Antibody variants against ferrous iron transport protein A

This site on ferrous iron transport protein A poses a mixed chemical problem. An exposed tyrosine and a leucine lie among lysines, an arginine and glutamates, so a binder has to cover greasy surface while leaving nearby charges either paired or in water.

The target sequence is: MSNRAEKMKKILNQMRYGEKGRIVEIKTTGLRAKLMGMNIRIGKEVKMLAKQPLKGPVAIEVENAQTSLSQEMAKQIVVEV

The starting antibody Fv is: VH: QVQLQESGPGLVKPSETLSLTCTVSGFPVTKDFSHWVRQAPGKGLEWLGVIPKTTFNIYNTPFTSRLTISVDTSKNQFSLKLSSVTAADTAVYYCARYSVETGMHWGQGTLVTVSS VL: EIVLTQSPDFQSVTPKEKVTITCRASQSVGDDLHWYQQKPDQSPKLLIKHADELMSGIPSRFSGSGSGTDFTLTINSLEAEDAATYYCQQLEYYPFTFGQGTKLEIK

Co-folded model of the target and the binder:
Amino acid sequence: MSNRAEKMKKILNQMRYGEKGRIVEIKTTGLRAKLMGMNIRIGKEVKMLAKQPLKGPVAIEVENAQTSLSQEMAKQIVVEV
Amino acid sequence: QVQLQESGPGLVKPSETLSLTCTVSGFPVTKDFSHWVRQAPGKGLEWLGVIPKTTFNIYNTPFTSRLTISVDTSKNQFSLKLSSVTAADTAVYYCARYSVETGMHWGQGTLVTVSS
Amino acid sequence: EIVLTQSPDFQSVTPKEKVTITCRASQSVGDDLHWYQQKPDQSPKLLIKHADELMSGIPSRFSGSGSGTDFTLTINSLEAEDAATYYCQQLEYYPFTFGQGTKLEIK
């Protein structure tokens, strides 16, 4: 049976292609200013657009803007899907 | 209900540009991911590229110098241009629409033959 | 790029038998592996998304399993209408590659 009634938390780089999630946590304060400048903050909806193999960067959409994150940055962002 | 229809010339001369359009009905072209896939006669499926948004394109590596995918939101269409074609580009070309909720939905396909 | 290798390439099958088709990825694709059926002169049709999610309208004799690198499509009692070519596709990492295909024929 699907658990689609349950909300699931995952780190951003684990999102499926085309999946949307809402940012619920940013694990490190050291990156928050940089992420804020990219319009990435708690409460924002993100959509997974692209991942490159071999742990390359991920591309996401936030409020109609596309941005690229390193794997390191993506792992600091927790989304609820 | 969502439908996709490929259109364009069925015959293209070598060295020229193959140009196809996919008309999307029942859903805005901007809501989902627009893909192009081809299949040479008797062969398997080959992914060509996708446009996740109107200005962001990702192409399969062998095609990065020859392939352009674009969107016309006013006509609810997306298009493929493949330059410098050879006989190896003869194939059925499919447009397709993807969302995480519905998976891949395919057009009917259109055969393009590259011949003098 | 991620190479998907299907097995077998071809199989001739008696109706009502169980058929198993495998797809092996050259690196993990999580559950972003999808199965299509293509009959002659037709577009591919999505059977199963995300490894094991059977699509609406697809007969329950079809099922999918696996995650990571090893995936299986099963047809639990083959019917004549299931004669087709079957493809897997991964959607985890660009480029979104397909397997080479598995052709099923009826004996």

Residues are numbered sequentially along each chain, not by an antibody scheme. All structures and effects on binding are a computational model's estimates, presumably reasonable but never measured. Each mutant is compared with the parent sequence, meaning the best design so far.

Q: Does light-chain Tyr94Ala lose or gain affinity relative to the parent sequence?

A: It gains predicted affinity, and the swap is carried forward. In CDR-L3, tyrosine rests against target Ala50 and hydrogen-bonds to the backbone of target Leu49. Alanine gives up those contacts but keeps the backbone-to-backbone hydrogen bond with target Lys51. The contacts do not explain the gain, though the large ring may fit awkwardly here.

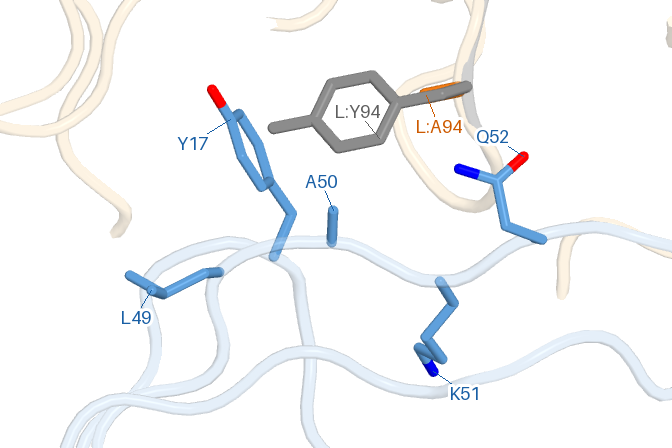
Light-chain Tyr94Ala, with the old side chain gray, the new one orange, and target Tyr17, Leu49, Ala50, Lys51 and Gln52 blue. Throughout, dashed lines are the polar contacts of just the one model drawn; the text follows the consensus of the predictions, so the two can differ.

Q: Is binding better after heavy-chain Lys31Gln + His35Val, or not?

A: It is predicted to be worse, so the parent sequence stands. Both swaps lie in CDR-H1. Position 31 loses a backbone hydrogen bond with target Lys47, and valine loses the histidine's hydrogen bond and packing with target Tyr17. New contact between heavy-chain Pro52 and target Leu49 does not compensate. A looser hold on the tyrosine is a plausible cause, but neither swap is tested alone.

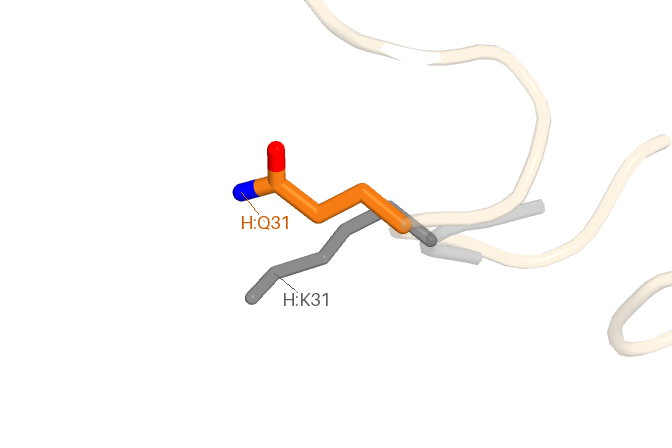
Heavy-chain Lys31Gln, with no target residue near enough to be drawn.

Q: Does the heavy-chain Phe33Gly mutant bind less or more avidly than the parent sequence?

A: About equally avidly, by prediction, and it is not kept. The CDR-H1 ring covers target Tyr17, Gly18, Lys47 and Leu49, whereas glycine only grazes Tyr17. Neighbours may make up the difference: heavy-chain Asp32 forms a salt bridge with target Lys47, and heavy-chain Pro52 settles against target Leu49. Heavy-chain Lys53 also trades its hydrogen bond to target Asn64 for contact with target Gln66.

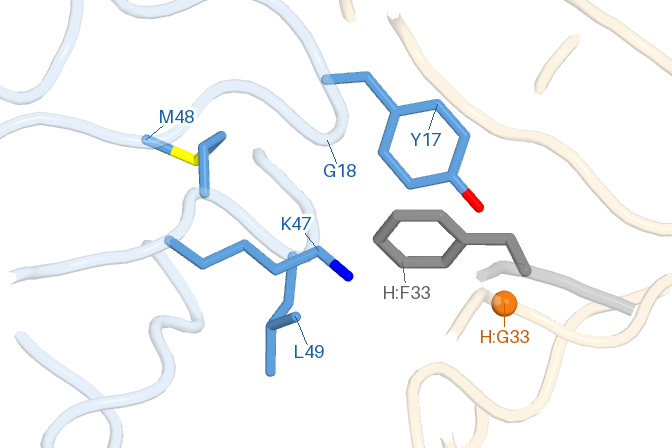
Heavy-chain Phe33Gly beside target Tyr17, Gly18, Lys47, Met48 and Leu49.

Q: How does heavy-chain Val50Ile + light-chain Glu92Ile affect recognition of the target?

A: Predicted recognition is severely compromised, and the mutant is dropped. Heavy-chain position 50 hardly reaches target Tyr17 with either side chain. In CDR-L3, isoleucine removes the glutamate's salt bridge with target Lys51. Heavy-chain Lys53 and Val100 also let go of target Asn64 and Arg16, respectively. The lost charge pair is the likeliest culprit, although the swaps are not separated.

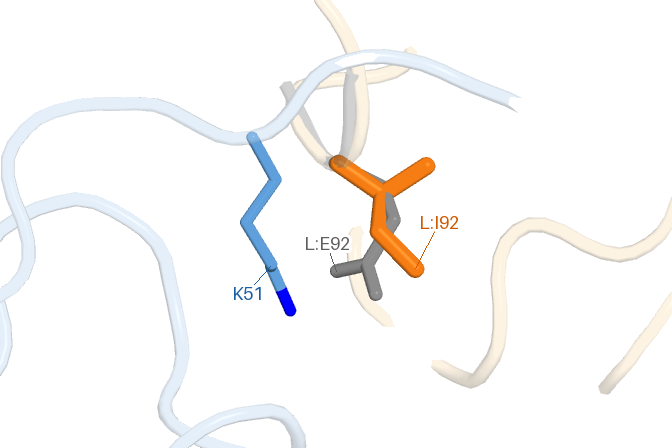
Light-chain Glu92Ile beside target Lys51.

Q: Would the light-chain Gln27Arg mutant bind less well than the parent sequence?

A: No, it is expected to bind about as well, and glutamine stays. This CDR-L1 residue only brushes target Pro53 and Leu54. The longer arginine lies against Leu54, but contact with this loop seems to add little.

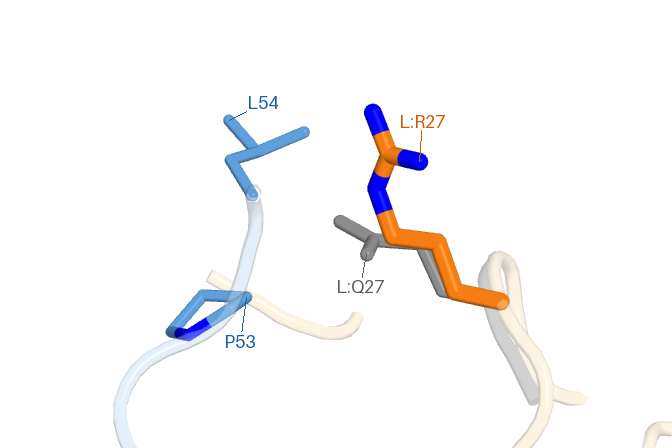
Light-chain Gln27Arg near target Pro53 and Leu54.

Q: Does light-chain Tyr93Phe lose or gain affinity?

A: Neither gain nor loss is predicted, so tyrosine remains. Either ring in CDR-L3 lies along target Lys51, Gln52 and Pro53, which suggests that the hydroxyl is dispensable.

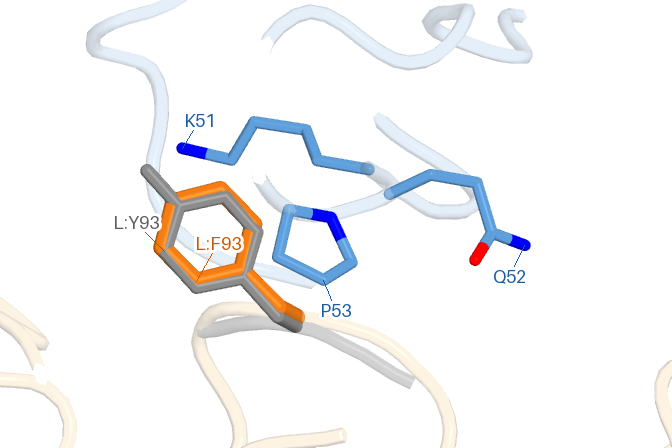
Light-chain Tyr93Phe with target Lys51, Gln52 and Pro53.

Q: Is binding better after light-chain Asp32Phe + Ala94Gly, or not?

A: Computed binding is far worse, and both swaps are discarded. In CDR-L1, phenylalanine presses against target Arg16 and Tyr17, which aspartate scarcely reaches. Glycine keeps the backbone hydrogen bond to target Lys51. Heavy-chain Ile58 gains contact with target Ala50, while heavy-chain Val100 loses target Arg16. A bulky ring replacing an acid may disturb the arginine's surroundings, or glycine may loosen CDR-L3; this mutant cannot tell these apart.

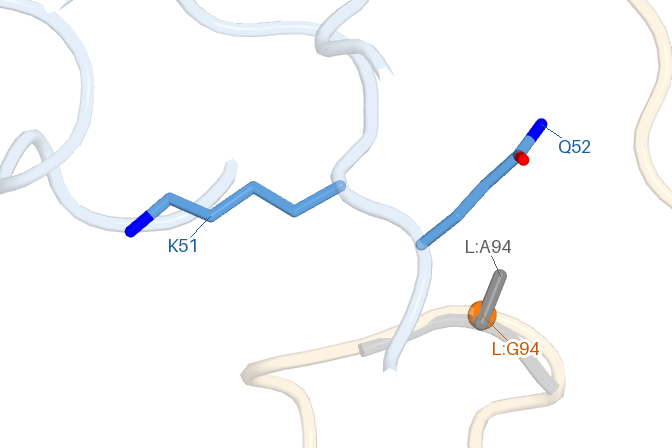
Light-chain Ala94Gly beside target Lys51 and Gln52.

Q: Does the heavy-chain Pro52Asp mutant bind less or more avidly?

A: More avidly in the model, and it becomes the parent sequence. The CDR-H2 proline only skims target Leu49, whereas aspartate forms a salt bridge with target Lys47. That pairing presumably outweighs the cost of sitting near the like charge of target Glu61.

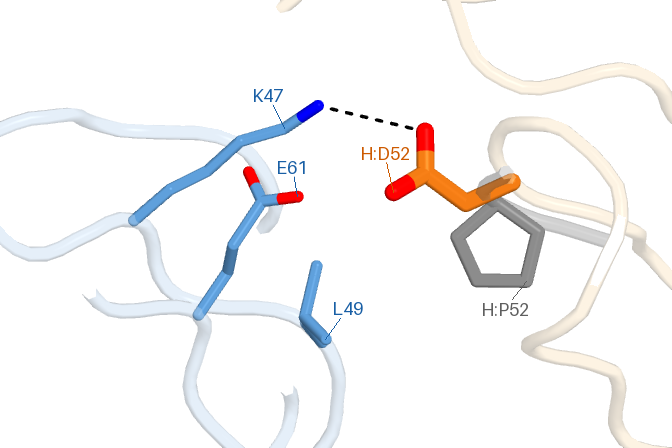
Heavy-chain Pro52Asp among target Lys47, Leu49 and Glu61.

Q: Does heavy-chain Val100Ser compromise recognition of the target?

A: No, predicted recognition is essentially unaffected, and valine stays. In CDR-H3 it touches target Arg16, Gly18 and Glu19, while the smaller, polar serine retains only Gly18. The extra packing appears to be worth little.

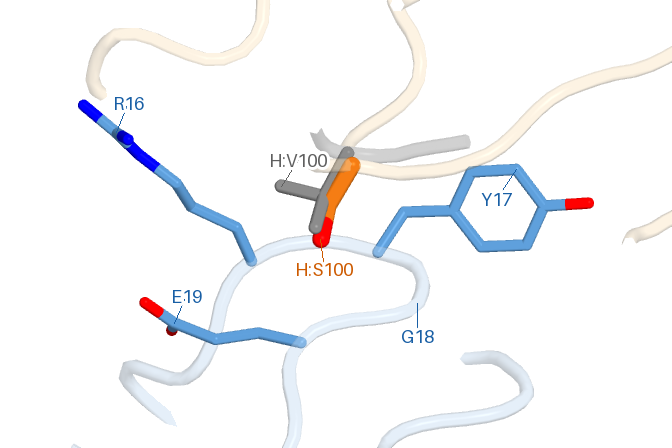
Heavy-chain Val100Ser beside target Arg16, Tyr17, Gly18 and Glu19.

Q: Would the heavy-chain Asp52Tyr + Asn57Thr mutant bind less well than the parent sequence?

A: No, it is predicted to bind better, and both CDR-H2 swaps are carried forward. Tyrosine spreads over target Lys47, Leu49 and Glu61, and offers Glu61 a hydrogen bond in place of a like charge. Heavy-chain Asp32 takes over the salt bridge with target Lys47, while heavy-chain Thr55 loses its hydrogen bond to target Gln66. Position 57 makes no lasting target contact before or after. The contacts thus point toward tyrosine, but an indirect contribution from threonine cannot be excluded.

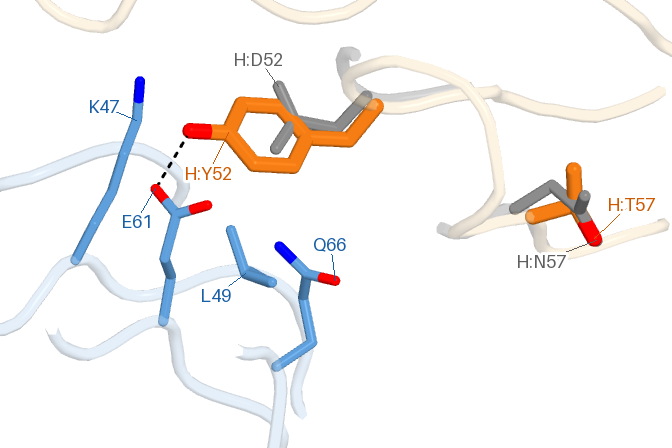
Heavy-chain Asp52Tyr + Asn57Thr with target Lys47, Leu49, Glu61 and Gln66.

Q: Does heavy-chain Val100Phe lose or gain affinity?

A: Neither, according to the prediction, and the swap is not kept. Phenylalanine covers target Arg16, Gly18 and Glu19 as valine does, while Arg16 loses its packing with light-chain His50 and its salt bridge with light-chain Glu53. Added bulk seems to bring no net benefit.

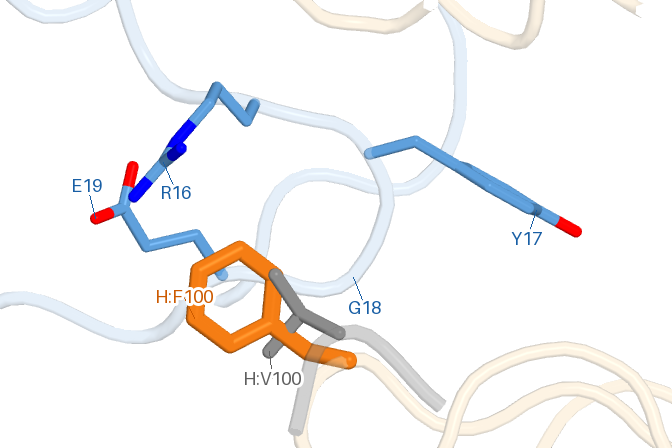
Heavy-chain Val100Phe beside target Arg16, Tyr17, Gly18 and Glu19.

Q: Is binding better after heavy-chain Phe33Trp, or not?

A: Modelled binding is worse, so phenylalanine stays. Tryptophan still covers target Tyr17, Gly18 and Leu49 but leaves target Lys47, which also loses its salbridge partner, heavy-chain Asp32. New hydrogen bonds, from heavy-chain Tyr52 to that lysine and from heavy-chain Tyr98 to the target Tyr17 backbone, fall short of compensating. Since glycine is tolerated here in an earlier parent sequence, excess bulk may be the trouble.

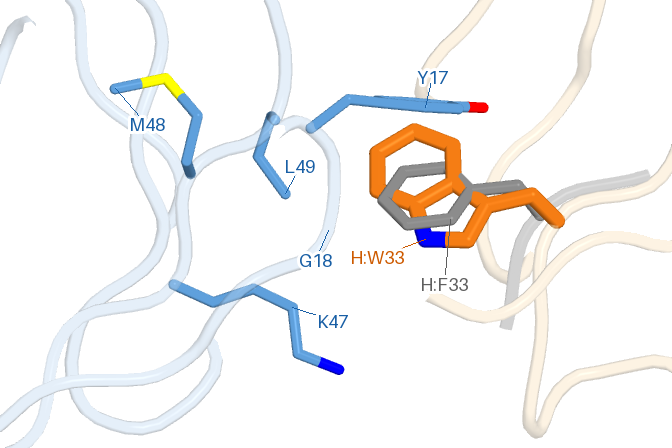
Heavy-chain Phe33Trp beside target Tyr17, Gly18, Lys47, Met48 and Leu49.

Q: Does the heavy-chain Tyr98Leu + light-chain Asp32Glu mutant bind less or more avidly?

A: Far less avidly, by prediction, and it is dropped. The CDR-H3 tyrosine rests against target Tyr17, which leucine hardly reaches. Heavy-chain His35 also stops packing there, and heavy-chain Asp32 and Phe33 lose target Lys47. Meanwhile, target Arg16 gains packing and a salt bridge from the longer glutamate, plus a hydrogen bond from light-chain His50. Disrupted packing around target Tyr17 plausibly outweighs these gains.

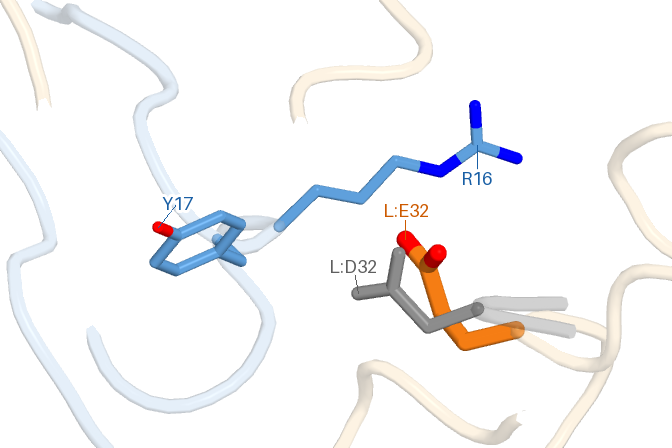
Light-chain Asp32Glu beside target Arg16 and Tyr17.

Q: Does light-chain Gln27Phe compromise recognition of the target?

A: No, computed recognition is about the same, and the parent sequence stands. Like arginine before it, phenylalanine turns a glancing contact with target Leu54 into a closer one. With such different side chains faring alike, this position looks permissive.

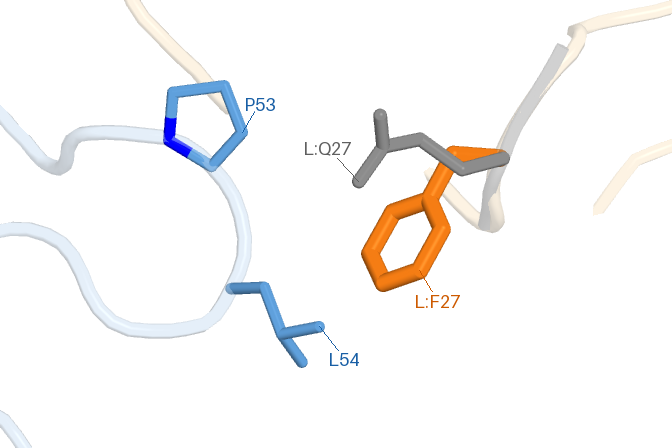
Light-chain Gln27Phe near target Pro53 and Leu54.

Q: Would the heavy-chain Phe56Tyr + light-chain His50Asp mutant bind less well than the parent sequence?

A: Yes, less well in the model, and it is set aside. With a hydroxyl added, the CDR-H2 ring keeps target Leu49 and Ala59 but loses target Ala50 and Gln66. Target Arg16 forms salt bridges with the new CDR-L2 aspartate and light-chain Asp32, yet parts from light-chain Glu53 and heavy-chain Val100. The hydroxyl may suit the greasy patch poorly, or the rearrangement around the arginine may be costly.

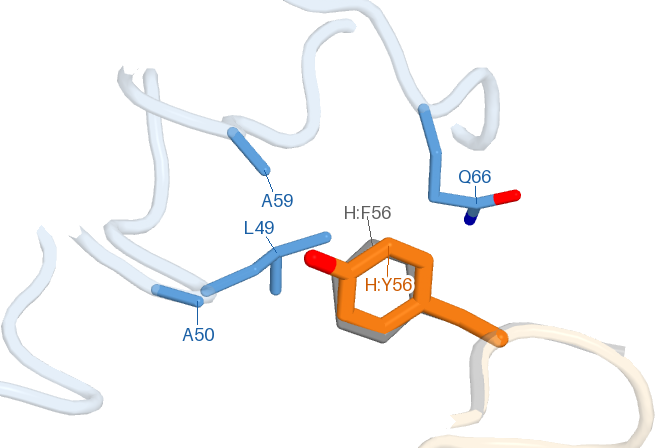
Heavy-chain Phe56Tyr among target Leu49, Ala50, Ala59 and Gln66.

Q: Does heavy-chain Val100Ala + light-chain Asp32Glu lose or gain affinity?

A: Predicted affinity stays about level, and neither swap is kept. Alanine, like serine, touches only target Gly18. Glutamate lies against target Arg16 and hydrogen-bonds to the target Tyr17 backbone. Its tolerance here suggests that heavy-chain Tyr98Leu drives the large loss in the earlier pairing.

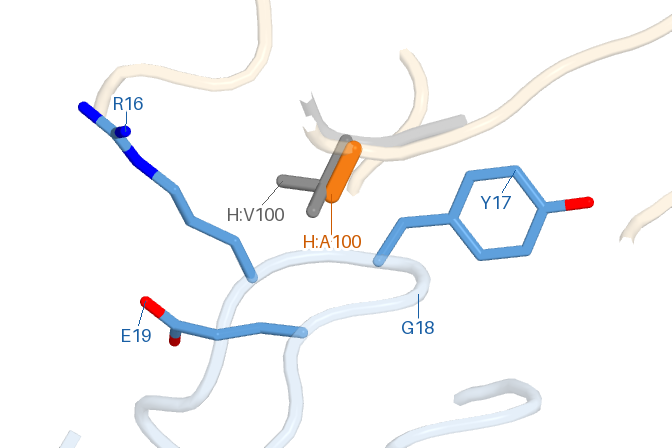
Heavy-chain Val100Ala beside target Arg16, Tyr17, Gly18 and Glu19.

Q: Is binding better after heavy-chain Tyr52Trp + light-chain Phe96Thr, or not?

A: It is predicted to be roughly unchanged, so the parent sequence stands. Tryptophan reproduces tyrosine's packing over target Lys47, Leu49 and Glu61 and its hydrogen bond to Glu61. In CDR-L3, threonine loses phenylalanine's contact with target Tyr17. Heavy-chain Tyr98 gains a hydrogen bond to that residue's backbone, while heavy-chain Asp32 loses its salt bridge with target Lys47. Both swaps may be neutral, or their effects may cancel.

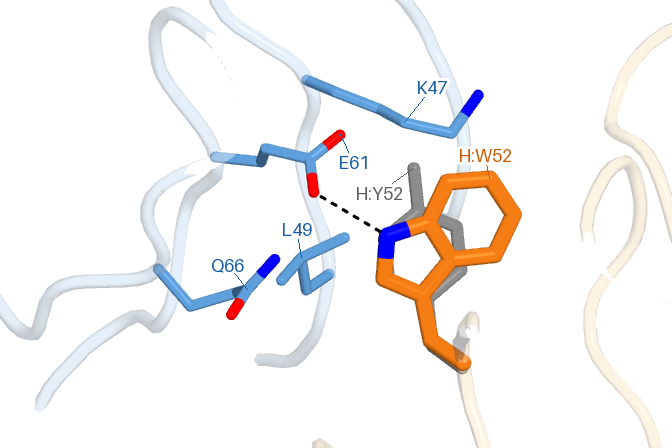
Heavy-chain Tyr52Trp with target Lys47, Leu49, Glu61 and Gln66.

The best design overall carries light-chain Tyr94Ala and heavy-chain Pro52Tyr + Asn57Thr. It is predicted to bind far better than the start, and its interface is modelled with confidence.

Its sequence is: VH: QVQLQESGPGLVKPSETLSLTCTVSGFPVTKDFSHWVRQAPGKGLEWLGVIYKTTFTIYNTPFTSRLTISVDTSKNQFSLKLSSVTAADTAVYYCARYSVETGMHWGQGTLVTVSS VL: EIVLTQSPDFQSVTPKEKVTITCRASQSVGDDLHWYQQKPDQSPKLLIKHADELMSGIPSRFSGSGSGTDFTLTINSLEAEDAATYYCQQLEYAPFTFGQGTKLEIK

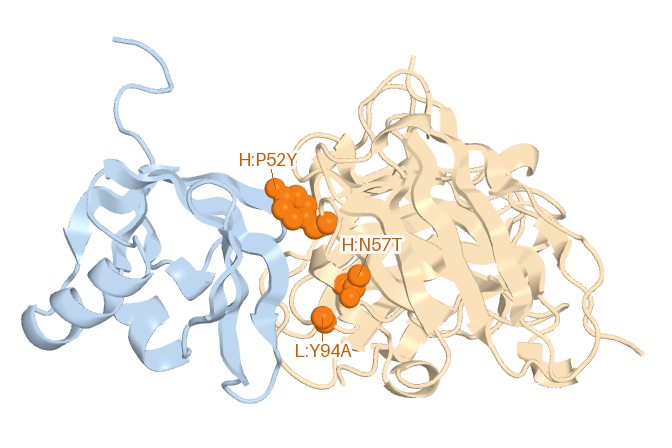
The whole final complex, with the target pale blue, the binder pale orange, and side chains that differ from the start as orange spheres.

On the target's strands, the predictions favor an aromatic hydrogen-bond donor at heavy-chain 52, covering target Lys47 and Leu49 while bonding to target Glu61. Heavy-chain Phe56 covers the adjoining greasy patch, and heavy-chain Asp32 and Lys53 pair with the nearby charges. They also favor keeping heavy-chain His35 and Tyr98 around target Tyr17, and an acid at light-chain 92 opposite target Lys51, although the evidence for these preferences comes from paired swaps. Light-chain 94 bonds through its backbone and does better with alanine than with tyrosine.

Light-chain 27 and heavy-chain 100 accept varied side chains, and light-chain 93 takes either ring tried. Target Arg16 is already paired with light-chain Asp31 and Glu53, and no mutant offering it new contacts improves predicted binding. The predictions argue against tryptophan at heavy-chain 33 and, less certainly, against tyrosine at heavy-chain 56, a bulky ring at light-chain 32 and glycine at light-chain 94.